What is the target? It is a class I SAM-dependent methyltransferase from Shewanella, possibly one domain of the full protein. Enzymes of this family transfer a methyl group from S-adenosylmethionine to a substrate.

Target sequence: MTLPHSALLSRFETVLSNDSESCVLDLACGTGRNGRWFLQRGHRVSFLDIHTASLEAEFATNPNATIIRQDLESGEVNCLGSFDLVLVFNYLHRPLWPLIKQTVKPGGILVYQTFTWQQAKLGRPSNPAFLLEENELTTVFAGWHQLYYGEEVPEPITGNGAFKAGIICRKPME

Where does the binder sit? The site combines helix residues (Arg94, Pro95, Trp97, Glu136, Thr138, Thr139 and Val140) with loop residues (Pro128, Glu133, Glu134, Asn135 and Ala142). It offers acidic groups, one basic arginine, and nonpolar patches around Pro95, Trp97, Pro128 and Val140.

What is the binder? It is a nanobody, a single antibody domain that reaches its target mainly through three loops, CDR1, CDR2 and CDR3. Numbering runs sequentially along each chain and follows no antibody scheme.

Starting binder sequence: DVQLVESGGGLVQPGGSLRLSCAASESILSLSLLAWYRQGPGEQRELVAVIFRYGYIEYADSVKGRFTISRDNAKNMVYLLMSNLRPEDTAVYYCNRSPNGPWGQGTQVTVSS

This is the structural model for those sequences.
């Protein structure tokens, strides 16, 4: 039983998975649900998280998977490599914005989606340090070519889902 | 509907300093973030500095160490203190809550000997 990948990935498949030679970073990936989607499509994927036990259990023998155990919040991280596609889901540590930008190759793509300030009213997460402010993603990635920006809200009747904002953007060629 | 008015620009020699001000029509605490942008002659508008509601600050690499963004919640003001100014800092400076506008008149900064 595995967690499903983000619907954002399948919605934009032709943009995100049009070249299986593209190298993908699944940053702060947890169980790797999103990087798995790319592995299944033939991409090389680096899975990066501070907790890697479930990643080792599932991916250690896959020749296209690289597992990186890293504490992104230690203050000691200066370089994560360079990737054609970087995924960041349900993770926010604002001091990493410069490193995240650096990690995307010129012409590469970033997919970023996480909880907004409105989610605090539902109680999980409620800490402002983990919640996007209004216009934060579009401001942080101003100057990148925006392929998508959208906000999600819980379904009104079922309450399924969460308040999230997501961006897909391409880093300028330098 | 939040209105933002920029001021404090002017002509200054290289190495000089200026402080720009952004007056908000509503409490700064109700804003999610506020950022300074600039647009030089023939250039695209670029982010210069951003201050988040909860205090995180980010600068463009070209101004890091020379510019300081700050806010005064009691006065509903956000400031950009520019030091060690260079000719390439010449631009119209804007403050905004969004990179997509709408944009005010801005305030002109000209760095010339």
């Amino acid at each position: 039983m595995t967690l499903p990948h983000s619907a954002l990935l399948s919605r934009f498949e032709t943009v995100l998975s049009n070249d299986s030679e593209s190298c993908v970073l699944d940053l702060a990936c947890g169980t790797g649900r999103n990087g798995r989607w790319f592995l299944q499509r033939g991409h090389r994927v680096s899975f990066l998280d501070i907790h890697t036990a479930s990643l080792e259990a599932e991916f250690a023998t896959n020749p296209n998977a690289t597992i990186i155990r890293q504490d992104l919040e230690s203050g000691e991280v200066n370089c994560l490599g360079s990737f054609d596609l970087v995924l960041v889901f349900n993770y926010l540590h604002r001091p990493l914005w410069p490193l995240i930008k650096q990690t995307v190759k010129p012409g590469g793509i970033l997919v970023y989606q996480t909880f907004t300030w409105q989610q605090a009213k539902l109680g999980r997460p409620s800490n402002p340090a983990f919640l996007l402010e209004e216009n934060e993603l579009t401001t942080v990635f101003a100057g990148w070519h925006q392929l998508y920006y959208g906000e999600e809200v819980p379904e009104p009747i079922t309450g399924n889902g969460a308040f999230k904002a997501g961006i897909i953007c391409r880093k300028p060629m330098e | 509907d939040v209105q933002l008015v920029e001021s404090g620009g002017g002509l200054v020699q290289p190495g000089g300093s200026l402080r720009l001000s952004c007056a908000a029509s509503e409490s700064i605490l109700s804003l999610s973030l506020l950022a300074w942008y600039r647009q030089g002659p023939g250039e695209q508008r670029e982010l210069v500095a951003v201050i988040f509601r909860y205090g995180y600050i980010e600068y463009a690499d070209s101004v890091k160490g020379r510019f300081t963004i700050s806010r005064d919640n009691a006065k509903n003001m956000v400031y950009l203190l520019m030091s060690n100014l260079r000719p390439e800092d010449t631009a119209v400076y804007y403050c905004n809550r969004s990179p997509n506008g709408p944009w005010g008149q801005g305030t002109q900064v000209t760095v010339s000997s």

How does the starting model hold on? In CDR1, the binder's Ser32 and Leu33 meet the target's Glu133 to Glu136 stretch and Thr139. In CDR2, Phe52, Arg53, Tyr54, Tyr56 and Glu58 cover Arg94 to Lys101, Pro128, Glu133 and Glu136. In CDR3, Arg97 pairs with Glu134, and Pro99 rests on Thr138 and Thr139.

How far can these results be trusted? The structures and binding effects here are all computed, not measured, and whether any of these designs really binds is unknown. Each variant is compared with the parent sequence, meaning the best design so far.

## Variant 1: Phe52Ile and Arg53Trp

What happens when two neighboring CDR2 residues change together, Phe52 to a smaller nonpolar side chain and Arg53 to a large aromatic one?

Result: The predicted effect is strongly negative, and the parent sequence stays. In the parent, Phe52 packs against the target's Arg94, Glu133 and Glu136, while the backbone of Arg53 hydrogen-bonds to Glu133. With both mutations the model finds no dependable placement, so no new contacts can be read. The bulk of Trp53 may crowd the site, but the pair cannot be separated.

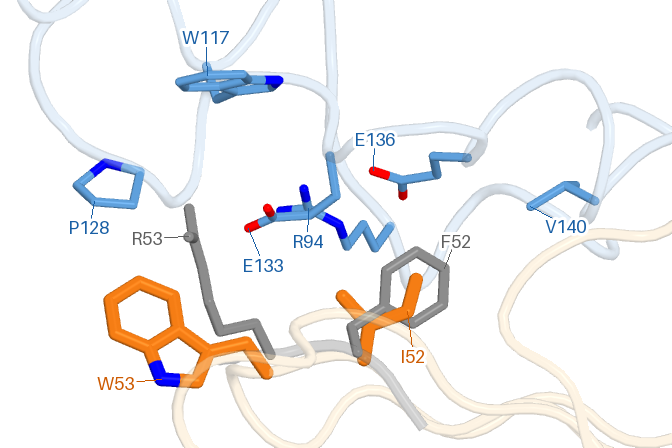
Phe52Ile and Arg53Trp near the target's Arg94, Glu133 and Glu136, with the old side chains gray, the new ones orange and the target's residues blue. These views use one predicted model apiece and draw its polar contacts as dashes; the description keeps to bonds found in a majority of the models.

## Variant 2: Arg97Asn and Ser98His

What if CDR3 swaps the charged Arg97 for neutral Asn, and the small Ser98 for His?

Result: A large predicted loss, so neither mutation is kept. Arg97 forms a salt bridge with the target's Glu134, and its backbone hydrogen-bonds to Asn135. Ser98 only grazes Asn135. The variant's placement is too uncertain to show what replaces these contacts. Asn carries no charge to pair with Glu134, which probably contributes, though His98 may matter too.

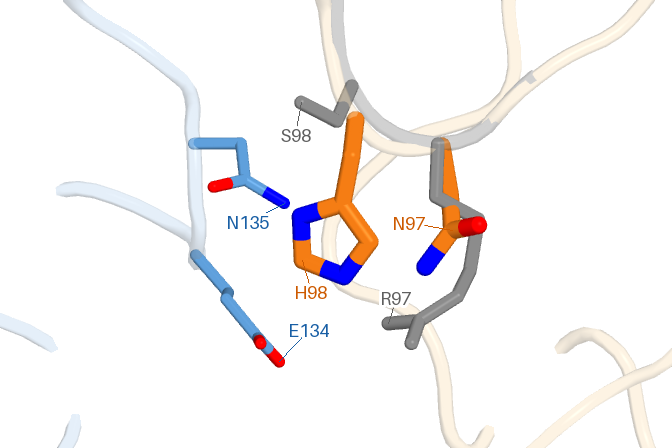
Arg97Asn and Ser98His laid onto the earlier design's pose, beside the target's Glu134 and Asn135.

## Variant 3: Ser32Ala and Ala35Thr

How does CDR1 respond when Ser32 loses its hydroxyl and Ala35 gains one, along with some bulk?

Result: This variant is computed to be strongly unfavorable, and the parent sequence is unchanged. The side chain of Ser32 hydrogen-bonds to the backbone of the target's Glu134 and rests against that residue; Ala35 comes only marginally close to Thr139. Ala32 cannot make that hydrogen bond, but the model gives no reliable pose. The result therefore cannot say whether this loss or the larger Thr35 is responsible.

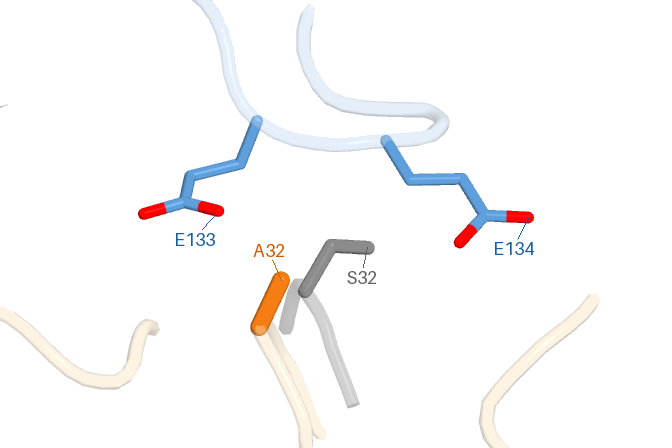
Ser32Ala in CDR1, near the target's Glu133 and Glu134.

## Variant 4: Leu33Phe

Leu33 lies in CDR1. Can a bulkier, aromatic side chain take its place?

Result: The modelled interaction gets much weaker, and Leu33 remains. Its backbone hydrogen-bonds to the target's Glu133, and its side chain packs against Glu136 and Thr139. The Phe33 variant has no trustworthy pose. As this mutation is tested alone, the loss belongs to it; the likely reason is that the larger ring does not fit the space Leu fills.

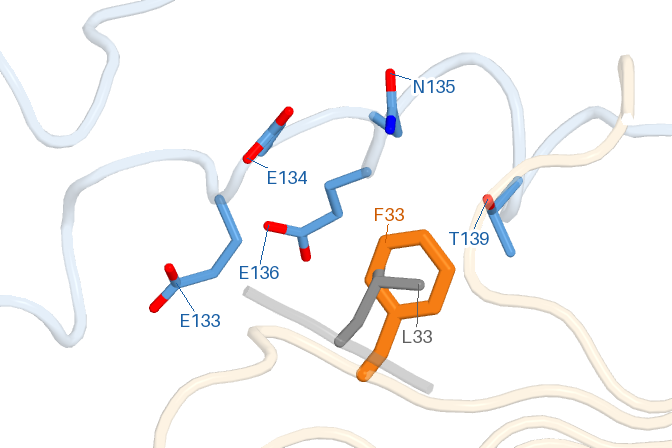
Leu33Phe near the target's Glu133, Glu136 and Thr139.

## Variant 5: Ser32Tyr and Pro99His

What if CDR1 gains a large aromatic at position 32, while CDR3 exchanges the rigid Pro99 for His?

Result: The predicted effect is negative, and by a wide margin; both positions revert. Ser32 bonds to the backbone of the target's Glu134, and Pro99 packs on Thr138 and Thr139. No settled arrangement emerges for the variant. Tyr32 adds much bulk and His99 is more polar than Pro, so either could plausibly disturb the fit, and the result does not say which.

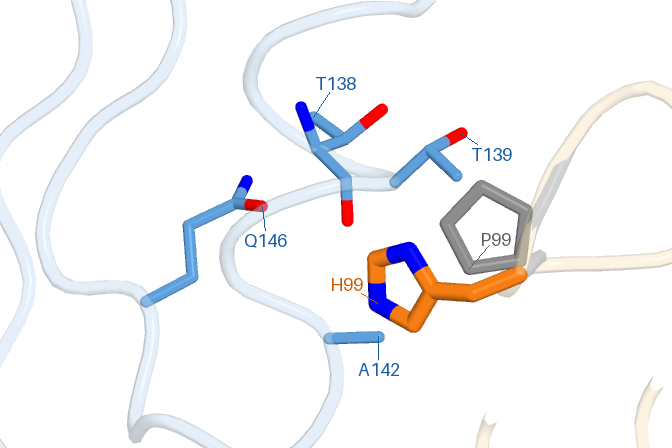
Pro99His in CDR3, near the target's Thr138, Thr139 and Ala142.

## Variant 6: Tyr54Leu

Does Tyr54, in CDR2, need its aromatic ring and hydroxyl, or will a smaller, purely nonpolar side chain serve?

Result: A predicted gain, and Tyr54Leu joins the parent sequence. Tyr54 packs on the target's Pro128; Leu54 keeps that contact and adds Ala129. Elsewhere, the binder's Tyr56 loses its packing on Trp97. The likely benefit is that a compact nonpolar side chain suits the nonpolar surface of Pro128 and Ala129.

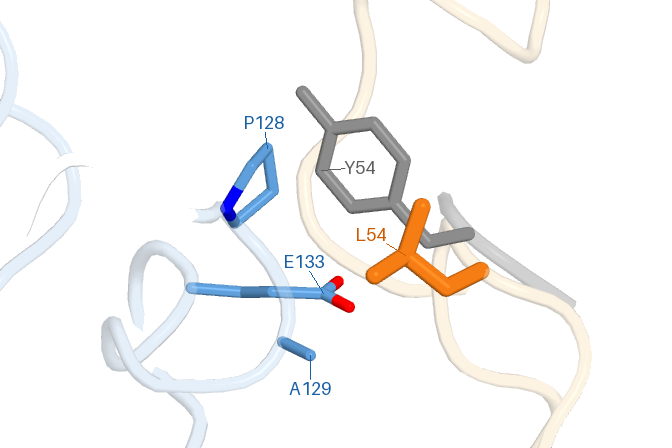
Tyr54Leu near the target's Pro128, Ala129 and Glu133.

## Variant 7: Gly101Glu

What does a negatively charged side chain do at Gly101, near the end of CDR3?

Result: The variant is computed to be highly unfavorable, and Gly101 stays. Gly101 has no steady contact with the target, so no lost contact explains the result, and the variant's pose is unreliable. Perhaps the loop depends on the small, flexible glycine for its shape. The mutation is tested alone, so the predicted loss is its own.

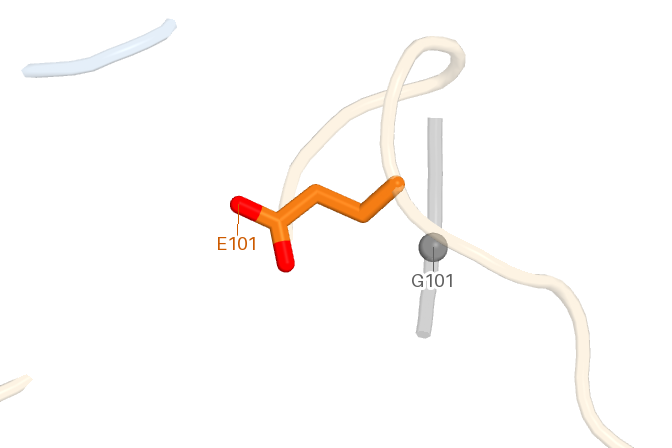
Gly101Glu in CDR3, with no target residue close enough to be drawn.

## Variant 8: Phe52Lys and Ser98Tyr

Can position 52 in CDR2 take a long, positively charged side chain while Ser98 in CDR3 becomes a large aromatic?

Result: A severe loss is predicted, and the parent sequence holds. Phe52 now packs on the target's Arg94, Glu133, Glu136 and Val140, and Ser98 still makes only slight contact with Asn135. The variant cannot be placed with confidence. Lys52 gives up a nonpolar surface and brings a positive charge near Arg94, a plausible cost, although Tyr98 may share the blame.

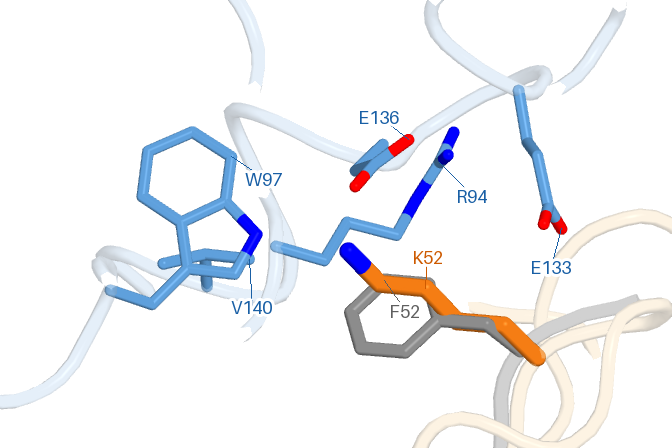
Phe52Lys laid onto the earlier design's pose, near the target's Arg94, Glu133, Glu136 and Val140.

## Variant 9: Ser32Gly

What if Ser32 in CDR1 loses its side chain altogether?

Result: The modelled interaction gets stronger, and Ser32Gly is carried forward. In the current parent, Ser32 no longer shows its earlier bond to Glu134 and merely brushes the target's Glu133. Gly32 does the same. The contacts therefore do not explain the gain, though they do suggest that little is given up by removing the side chain.

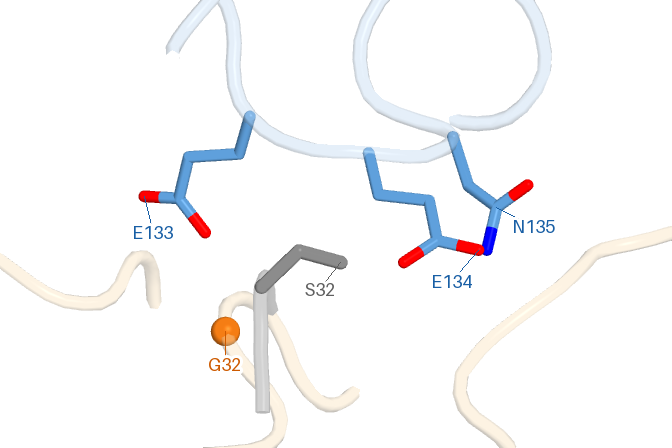
Ser32Gly near the target's Glu133, Glu134 and Asn135.

## Variant 10: Tyr56Trp and Pro99Tyr

How do two larger aromatics fare, Trp at position 56 in CDR2 and Tyr at position 99 in CDR3?

Result: The predicted effect is strongly negative, so both are dropped. Trp56 still packs on the target's Arg94 and Pro95 but loses the side-chain hydrogen bond that Tyr56 makes to Arg94's backbone. Tyr99 keeps Ala142 but loses Thr138 and Thr139. Elsewhere, Leu47 gains Thr139 and Glu58 gains Pro98, while Leu54 loses Ala129 and Glu58 loses its salt bridge with Lys101. The added bulk seems to cost more contacts than it brings.

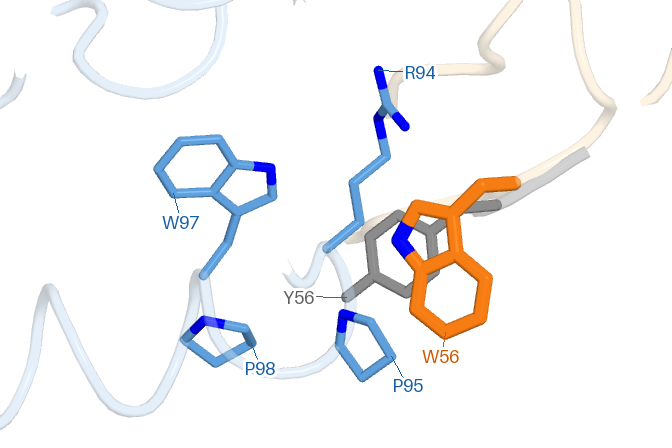
Tyr56Trp in CDR2, near the target's Arg94, Pro95, Trp97 and Pro98.

## Variant 11: Phe52Leu and Glu58Ile

What follows when CDR2 replaces aromatic Phe52 with Leu, and charged Glu58 with nonpolar Ile?

Result: The pair is computed to be favorable, and both mutations enter the parent sequence. Leu52 keeps the target's Arg94, Glu133 and Glu136 but loses Val140. Ile58 gives up the salt bridge with Lys101 for light touches on Trp97 and Val140. Elsewhere, Leu33 trades its backbone bond to Glu133 for packing on Asn135, while Leu54 gains a backbone bond to Glu133 and loses Ala129. Ile58 may suit its nonpolar neighbors, but the gain belongs to the pair.

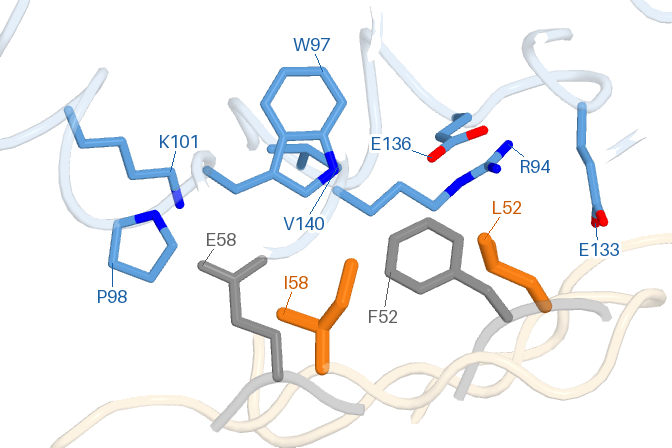
Phe52Leu and Glu58Ile near the target's Arg94, Trp97, Lys101, Glu133 and Val140.

## Variant 12: Val50Ser and Ser98Met

Val50 lies at the start of CDR2. What if it turns small and polar while Ser98 in CDR3 becomes a long, nonpolar Met?

Result: A large loss is predicted, and neither mutation stays. Val50 packs on the target's Thr139, whereas Ser98 scarcely reaches Asn135. The model offers no firm pose for the variant. Ser50 has less nonpolar surface to offer Thr139, which may weaken the fit, but Met98 could be equally responsible.

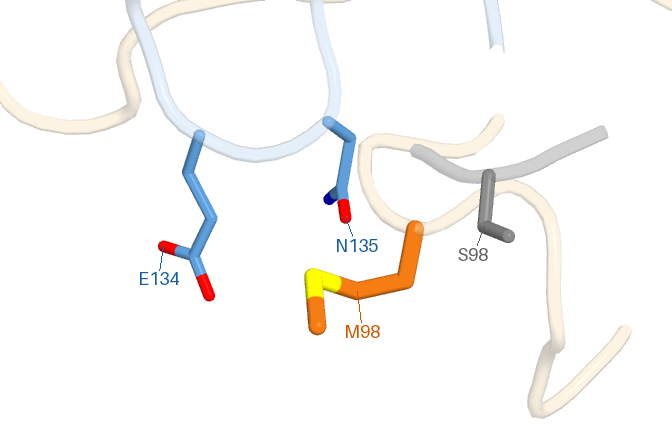
Ser98Met in CDR3, near the target's Glu134 and Asn135.

## Variant 13: Leu54Tyr

With the rest of CDR2 now altered, what does returning position 54 to Tyr do?

Result: The predicted effect is neutral, and the parent sequence keeps Leu54. Both side chains pack on the target's Pro128, and both residues make the backbone bond to Glu133. Tyr54 adds packing on Arg94 and Ala129 and a hydrogen bond to Arg94, yet no net gain appears. Perhaps the extra polar contact only offsets what Leu's compact nonpolar fit provides.

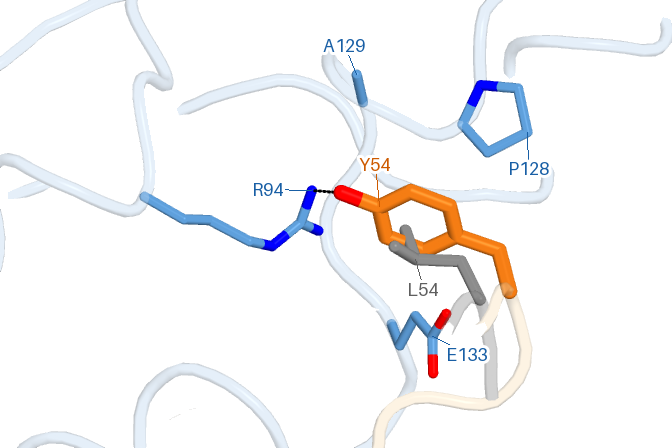
Leu54Tyr near the target's Arg94, Pro128, Ala129 and Glu133.

## Variant 14: Leu52Asn and Ser98Thr

Can position 52 in CDR2 become polar while Ser98 in CDR3 gains just a little bulk?

Result: The modelled interaction becomes far weaker, and the parent sequence stands. Leu52 packs on the target's Arg94, Glu133 and Glu136; Ser98 has only a faint contact with Asn135. No convincing pose is found for the variant. Asn52 lacks the nonpolar surface of Leu, a probable cause, though Thr98 cannot be excluded.

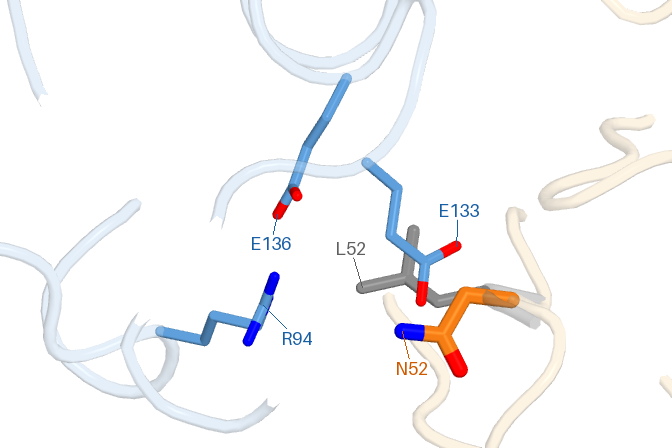
Leu52Asn laid onto the earlier design's pose, near the target's Arg94, Glu133 and Glu136.

## Variant 15: Leu54Asp and Ile58Glu

What if two nonpolar CDR2 positions, 54 and 58, both become acidic?

Result: This is computed to be strongly unfavorable, and both mutations are left out. Asp54 places a negative charge close to the target's Glu133 and loses the packing on Pro128. Glu58 regains the salt bridge with Lys101 and packs on Trp97. Elsewhere, Leu33 and Tyr56 recover hydrogen bonds to Glu133 and to Arg94's backbone, and Tyr56 packs on Trp97, while Leu33 loses Asn135 and Leu52 loses Glu136. Repulsion between Asp54 and Glu133 is the likeliest cost, though the variant does not isolate it.

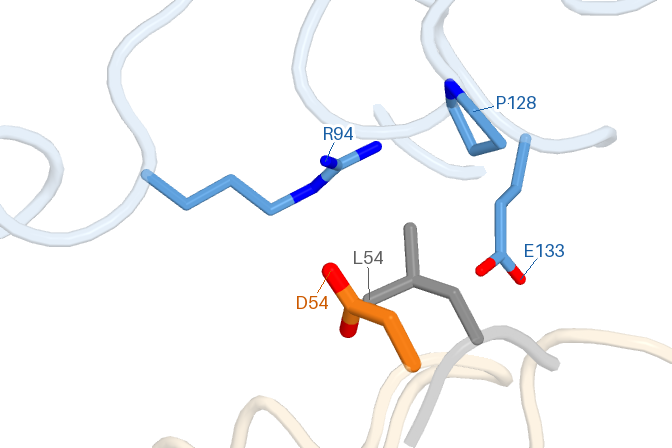
Leu54Asp near the target's Arg94, Pro128 and Glu133.

## Variant 16: Arg53Gly and Pro99Arg

What happens when Arg53 in CDR2 loses its side chain and Pro99 in CDR3 becomes long and positively charged?

Result: The predicted effect is again strongly negative, and the parent sequence is unchanged. Gly53 keeps the backbone bond to the target's Glu133. Arg99 keeps Thr138, loses Thr139, and gains packing on Ala142 and a hydrogen bond to its backbone. Tyr56 also regains its bond to Arg94's backbone. These contacts do not explain so large a loss.

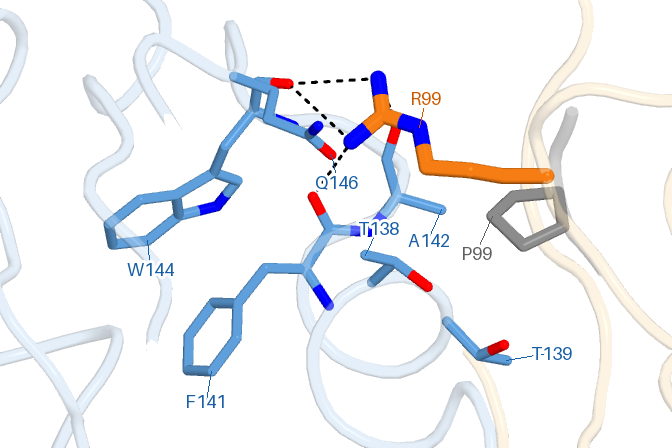
Pro99Arg near the target's Thr138, Thr139, Ala142 and Gln146.

## The best design

Which sequence ranks best? It is the parent sequence carrying Ser32Gly, Phe52Leu, Tyr54Leu and Glu58Ile. It is predicted to be far better than the start, with a confident modelled interface.

Final binder sequence: DVQLVESGGGLVQPGGSLRLSCAASESILSLGLLAWYRQGPGEQRELVAVILRLGYIIYADSVKGRFTISRDNAKNMVYLLMSNLRPEDTAVYYCNRSPNGPWGQGTQVTVSS

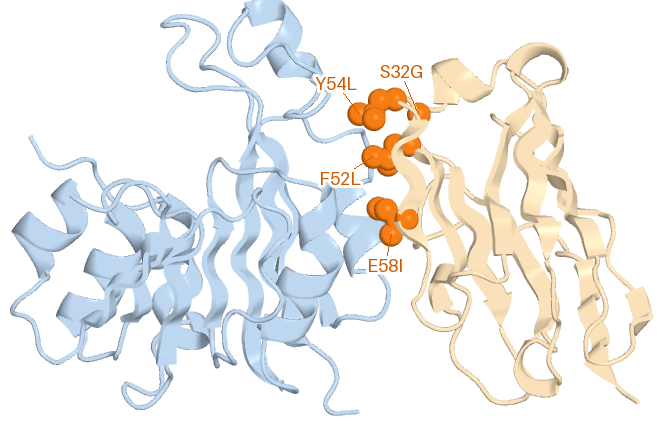
The whole final complex, with the target pale blue, the binder pale orange and the side chains that differ from the start as orange spheres.

## What this target wants from a binder

Which positions carry the interface? In the final model, CDR2 does much of the work. Leu52 lies against the target's Arg94, Glu133 and Glu136, Leu54 against Pro128, and Tyr56 against Arg94 and Pro95, while the backbones of Arg53 and Leu54 bond to Glu133. Leu33 and Val50 meet Thr139. In CDR3, Arg97 pairs with Glu134 and Pro99 covers Thr138 and Thr139.

What side chains do the predictions favor? Position 52 favors a nonpolar residue, with Leu doing well; Lys and Asn fare badly, but so does Ile, each alongside another mutation. Position 54 accepts Leu or Tyr, with Leu ahead only in the earlier background. Leu33 is preferred over Phe, and Gly32 over Ser. Ile58 does well together with Leu52, even without the salt bridge to Lys101. Keeping Val50, Tyr56, Arg97 and Pro99 is the safer choice, although their replacements were tested only in pairs.

What is best avoided? The predictions disfavor Glu at position 101, and probably a negative charge at position 54, beside Glu133. Every replacement tried at Ser98 or Pro99 comes with a large predicted loss, but always with a partner mutation, so caution there is sensible rather than proven. Finally, a longer list of contacts does not guarantee a better prediction: the last variant gains hydrogen bonds and still ranks far lower.